# Nanobody variants against a Sphingobacterium GIY-YIG domain-containing protein

The target is a GIY-YIG domain-containing protein from Sphingobacterium, possibly a single domain of it.

Target sequence: MKHSVYIITDSNRAYLEVGYCTDITNRLHEIKNSATILFGKATKLSNIVYIANFQTQNEAKQRQQELQQFTRMQRERIIRMKNPNWLNLVPLTSPIETKKVVVYA

Starting nanobody, numbered sequentially: QVQLVESGGGSVQAGGSLRLSCAASGSTLSTYLVGWYRQAPGKQRELVAAISFDGTTNYADFVKGRFTISRDNAKNTVYLQMNSLKPEDTAVYYCKAFALFTSSPDEKYSYWGQGTQVTVSS

All structures and effects on binding described here come from computation, not measurement.

## A to Y at position 50

Replacing A with Y at position 50, in CDR2, scores below the starting design, which serves as the first parent. Neither can be placed reliably on the target, so contacts cannot explain the difference.

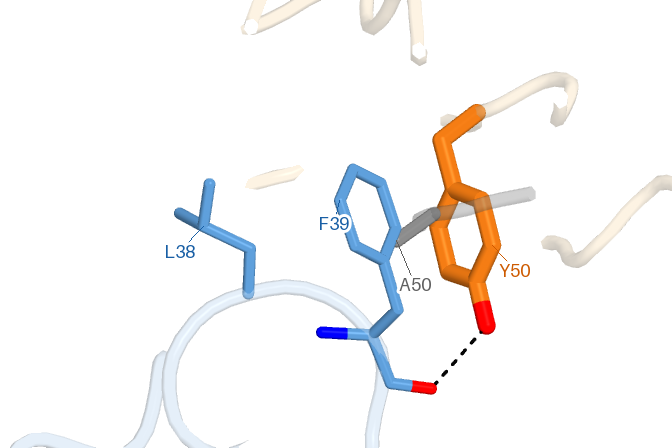
A to Y at position 50 near target L38 and F39, with the old side chain gray, the new one orange and target residues blue. The close-ups each come from a single predicted structure, whose polar contacts are dashed; the text follows the consensus of the predictions, so the two can differ.

## Y to R at position 109

Y to R at position 109, in CDR3, scores level with the parent. Trading an aromatic ring for a positive charge leaves the binding mode unresolved, and Y109 stays.

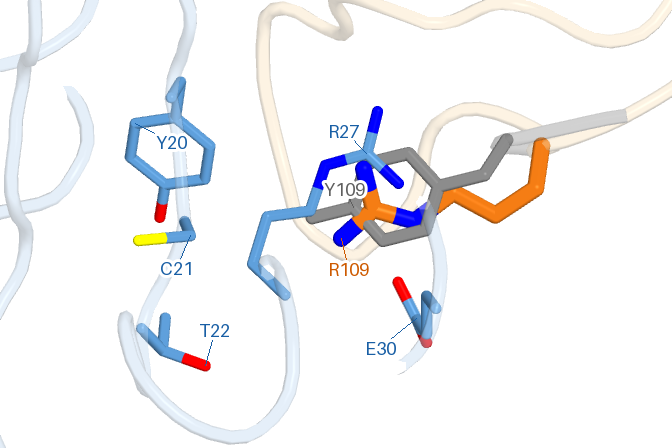
Y to R at position 109, with target Y20, R27 and E30.

## I to L at position 51

I to L at position 51, in CDR2, brings no appreciable predicted change. The side chain is merely branched differently, and placement remains uncertain. I51 is kept.

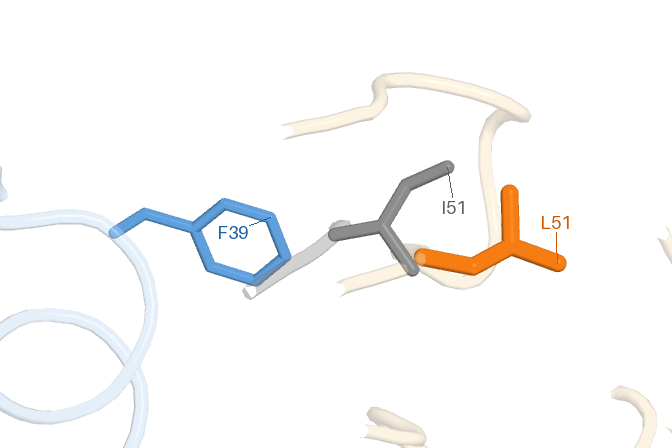
I to L at position 51, with target F39.

## D to P at position 54

D to P at position 54, in CDR2, is predicted to impair binding. Proline removes a charge and restricts the backbone, but without a dependable model of either complex the cause is unknown.

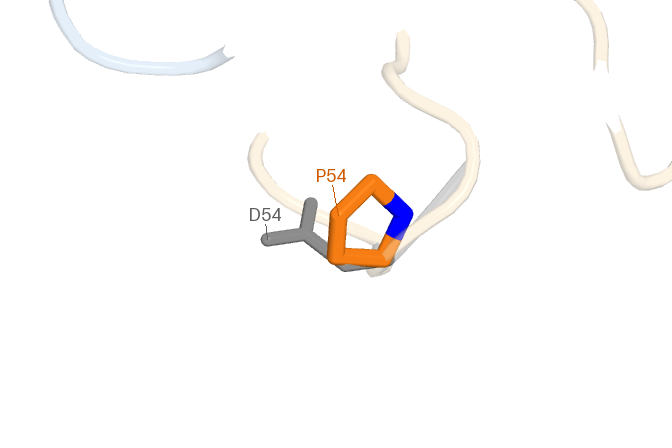
D to P at position 54, with the parent overlaid on the variant's pose and no target residue close enough to draw.

## T to Q at position 56

With T to Q at position 56, in CDR2, predicted binding is essentially unchanged. The parent has no settled placement, while in the variant Q56 just grazes target F39 and K41. The replacement is not adopted.

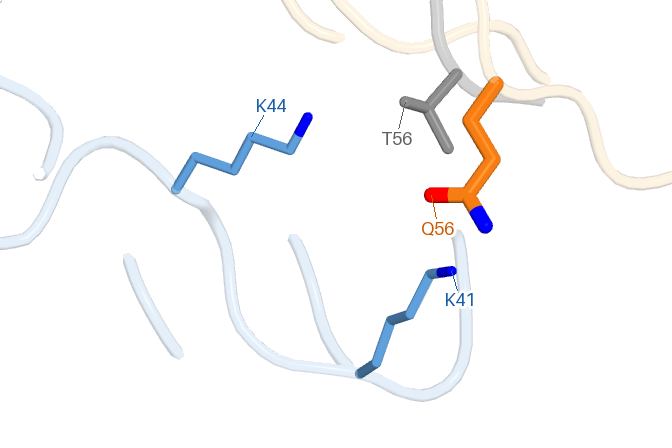
T to Q at position 56, with target K41 and K44.

## S to Y at position 52

S to Y at position 52, in CDR2, gives a predicted loss. The side chain is much bulkier, but neither design docks convincingly enough to show whether that matters.

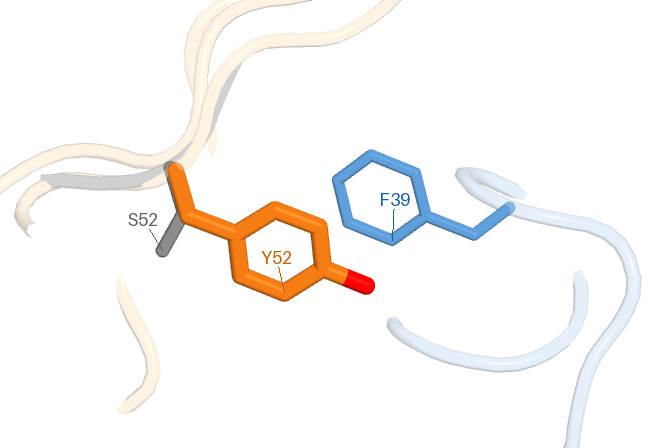
S to Y at position 52 near target F39, with the parent overlaid on the variant's pose.

## N to R at position 58

The variant with N to R at position 58, in CDR2, scores below the parent. No trustworthy contacts are available to explain it, and the starting design remains the parent.

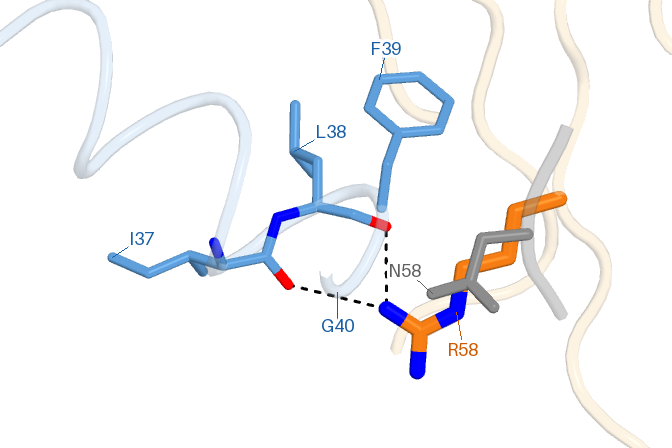
N to R at position 58, with target I37, L38 and F39.

## F to I at position 98

F to I at position 98, in CDR3, is predicted to improve binding. The nanobody now takes a defined position, with I98 resting against S34 in a target helix. The smaller aliphatic side chain may fit there more easily than a ring. This variant becomes the parent.

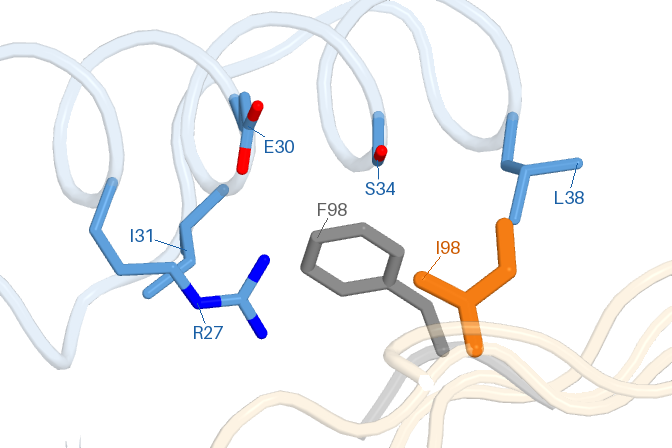
F to I at position 98, with target R27, I31, S34 and L38.

## D to N at position 54

D to N at position 54 causes a large predicted loss. In the parent, D54 lies against K44 in a target loop and forms a salt bridge with it, whereas the variant has no reliable placement. Asparagine is similar in size but neutral, which suggests that the charge matters.

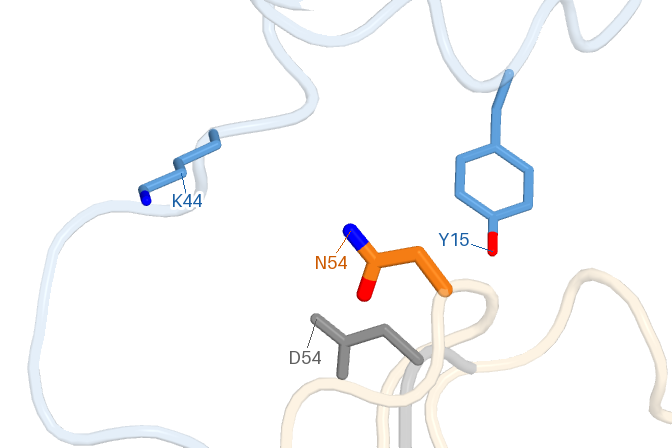
D to N at position 54, with target Y15 and K44.

## F to R at position 53

F to R at position 53, in CDR2, scores far below the parent. F53 sits against the target loop residues Y15 and L45, and with arginine the binding mode becomes uncertain. A charged group probably suits this hydrophobic patch poorly.

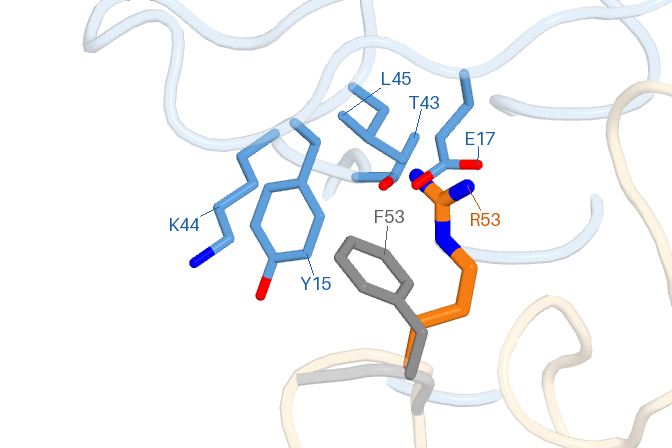
F to R at position 53 near target Y15, K44 and L45, with the variant overlaid on the parent's pose.

## D to S at position 54

D to S at position 54 is predicted to impair binding severely. Serine cannot form the salt bridge to target K44, and the defined placement disappears again. Proline, asparagine and serine all lack the negative charge, a plausible common reason for their losses.

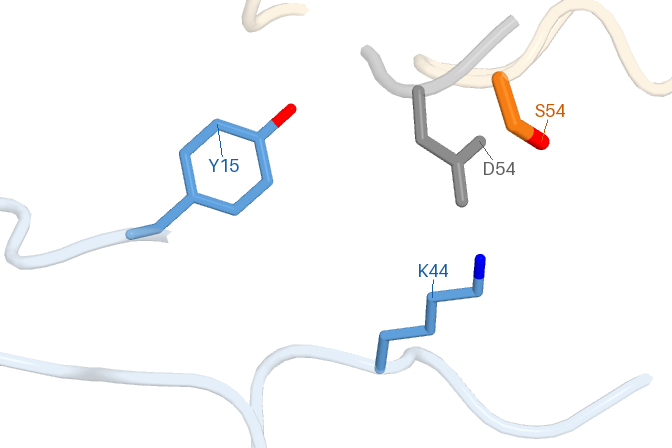
D to S at position 54, with target Y15 and K44.

## F to M at position 53

A predicted loss follows from F to M at position 53. M53 keeps the contact with target Y15 but not L45. Binder L100 and F101 gain packing against target Y15 and V18, respectively. However, F101 leaves target L45, and both the salt bridge to target K44 and binder D106's hydrogen bond to target Q57 disappear. Methionine's hydrophobicity may partly substitute for the ring without holding the loops in the same place.

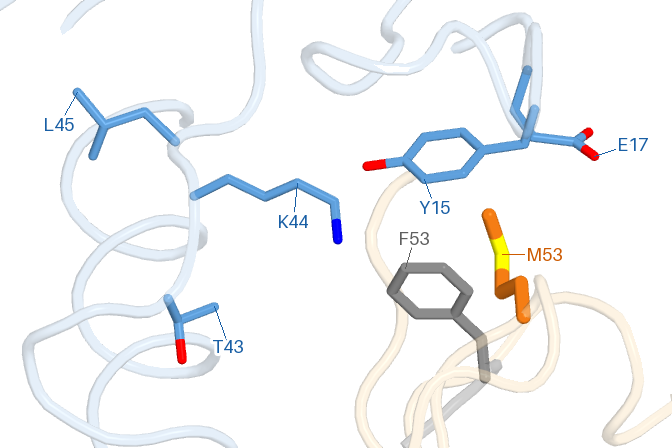
F to M at position 53, with target Y15, K44 and L45.

## L to D at position 33

L to D at position 33, in CDR1, scores below the parent. L33 nestles against target S34, A35, L38 and F39, while D33 reaches only F39. A short, charged side chain is probably a poor match for this largely nonpolar helical surface.

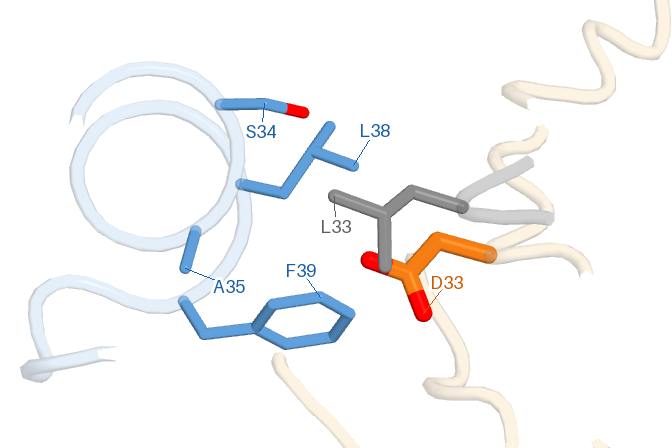
L to D at position 33, with target S34, A35, L38 and F39.

## T to F at position 31

T to F at position 31, in CDR1, yields a large predicted gain. T31 only brushes target E17, but F31 lies against Y15, E17 and L45, apparently covering more of the patch that binder F53 uses.

CDR3 contacts also change. S103 gains a hydrogen bond involving backbone with target Q68, while L100 loses one with target R27. Packing of L100 against target I31 and of F101 against target I8 is lost too. The variant becomes the parent, carrying F31 and I98.

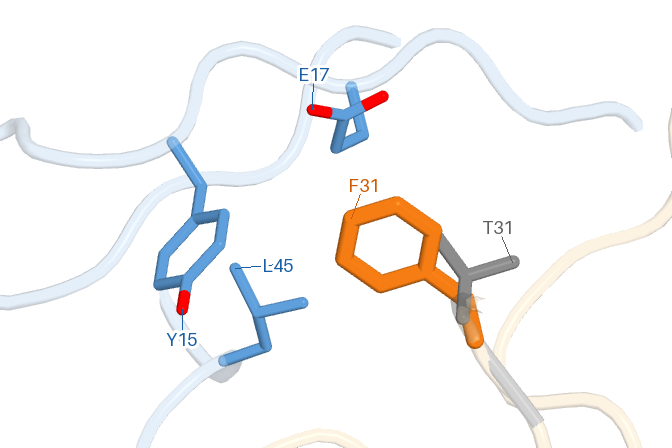
T to F at position 31, with target Y15, E17 and L45.

## L to Y at position 100

L to Y at position 100, in CDR3, scores far below the parent. L100 only lightly touches target Y6, R27, I31, T43 and L45. Y100 packs against I31, T43 and L45 and hydrogen-bonds to T43 and, through a backbone group, Y6. Binder F101 also gains contact with target G19.

Meanwhile, binder F53 loses its packing against target K44, and binder S103 its bond to Q68. The larger ring may displace its neighbors, but the contacts do not readily explain so large a predicted loss.

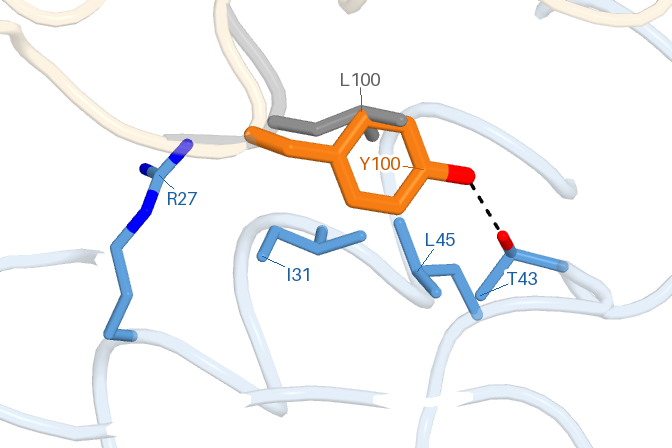
L to Y at position 100, with target R27, I31, T43 and L45.

## I to M at position 51

I to M at position 51 is predicted to impair binding. Both residues make only glancing contact with target F39, and binder F101 regains packing against target I8. These contacts do not account for the result.

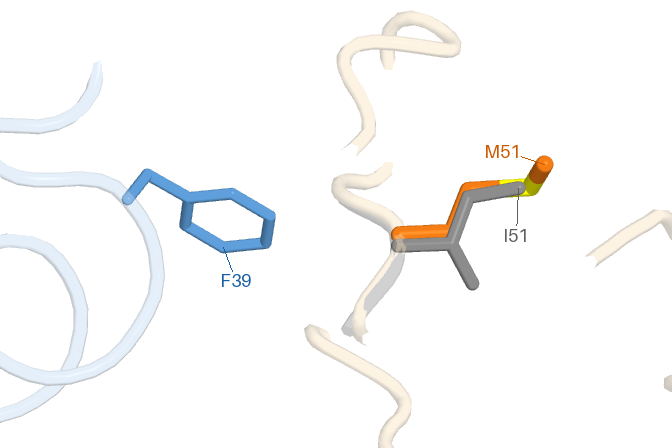
I to M at position 51, with target F39.

## L to Y at position 33

L to Y at position 33 gives a predicted loss. Like leucine, Y33 contacts target S34, A35, L38 and F39. Binder N58 and F101 gain packing against target L38 and I8, respectively, and L100 recovers its bond to target R27. Yet binder F53 and D54 stop packing against target K44, and I98 against target S34. The extra bulk may shift the interface unfavorably.

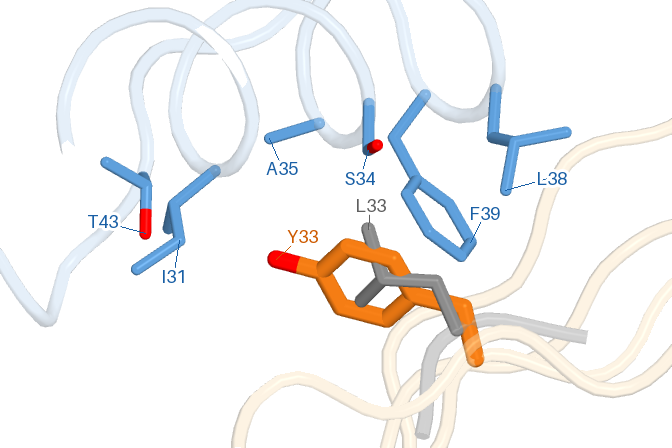
L to Y at position 33, with target S34, A35, L38 and F39.

## L to E at position 33

With L to E at position 33, the variant scores far below the parent. Leucine's packing around target L38 and F39 gives way to an uncertain binding mode. Taken with aspartate and tyrosine, this suggests that the site prefers a medium-sized, nonpolar side chain.

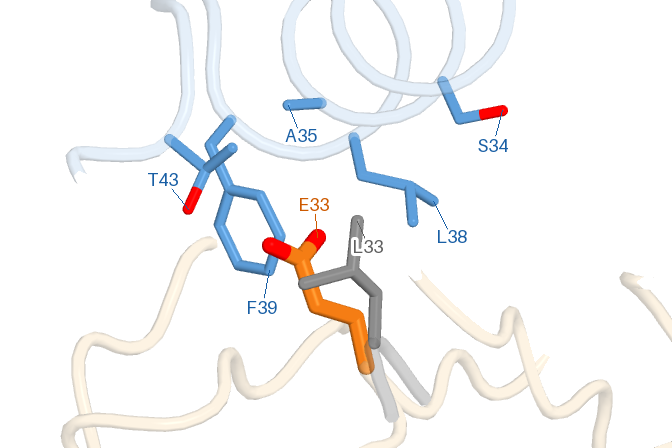
L to E at position 33 near target A35, L38 and F39, with the variant overlaid on the parent's pose.

## T to V at position 102

T to V at position 102, in CDR3, is predicted to improve binding. T102 has a hydrogen bond involving backbone with target Q64, whereas V102 pairs backbone to backbone with Y20 in a target strand. Binder S103 loses its bond to target Q68. Valine swaps a hydroxyl for a methyl group, which may help the loop settle beside the strand. The replacement is kept.

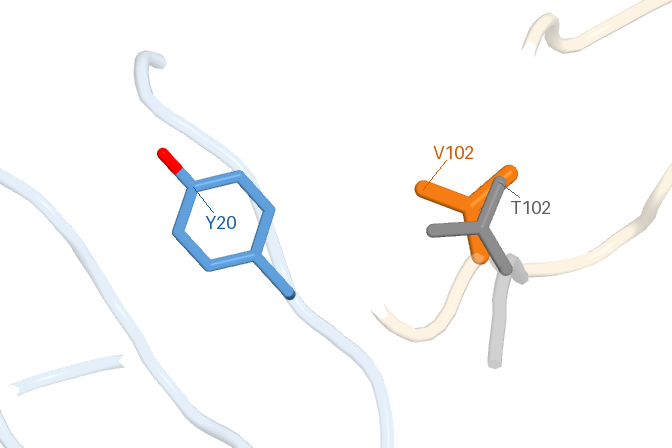
T to V at position 102, with target Y20.

## The resulting design and the target's preferences

The best design combines T to F at position 31, F to I at position 98 and T to V at position 102. It scores far above the start, and its interface is predicted with confidence.

Final sequence: QVQLVESGGGSVQAGGSLRLSCAASGSTLSFYLVGWYRQAPGKQRELVAAISFDGTTNYADFVKGRFTISRDNAKNTVYLQMNSLKPEDTAVYYCKAIALFVSSPDEKYSYWGQGTQVTVSS

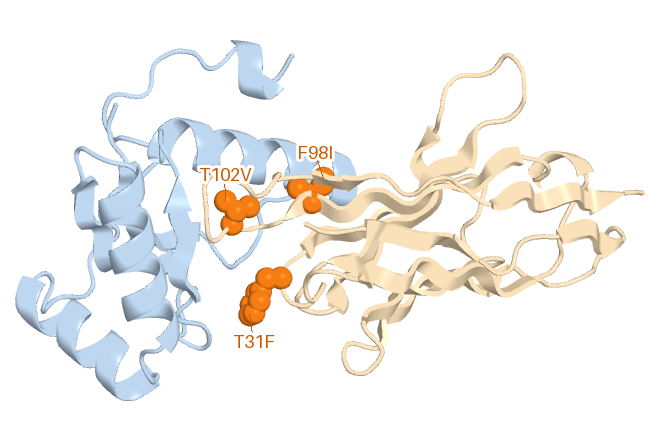
The final complex, with the target pale blue, the nanobody pale orange and the side chains that differ from the start as orange spheres.

The predictions favor covering two hydrophobic patches. At target Y15 and L45, aromatic side chains work best at binder positions 31 and 53, with L100 and F101 also packing against L45. Beside this patch, a negative charge at binder position 54 pairs with target K44. At target L38 and F39, leucine is preferred at binder position 33, supported by L47, A50, S52 and N58, which also hydrogen-bonds to the backbone of target L38.

In CDR3, the predictions favor branched aliphatic residues: I98 against target S34, and V102 with its backbone paired to target Y20. Binder A99 and Y109 meet target R27, S103 hydrogen-bonds to target Q64, and P105 rests on target Y20, Q57 and K61, although the variants do not establish what these positions require.

The predictions argue against acidic residues at binder position 33, arginine or methionine at 53, methionine at 51, tyrosine at 33 or 100, and removing the charge at 54. On the starting design, they also disfavor tyrosine at 50 or 52 and arginine at 58. Added contacts, as with Y100, do not by themselves mean better predicted binding.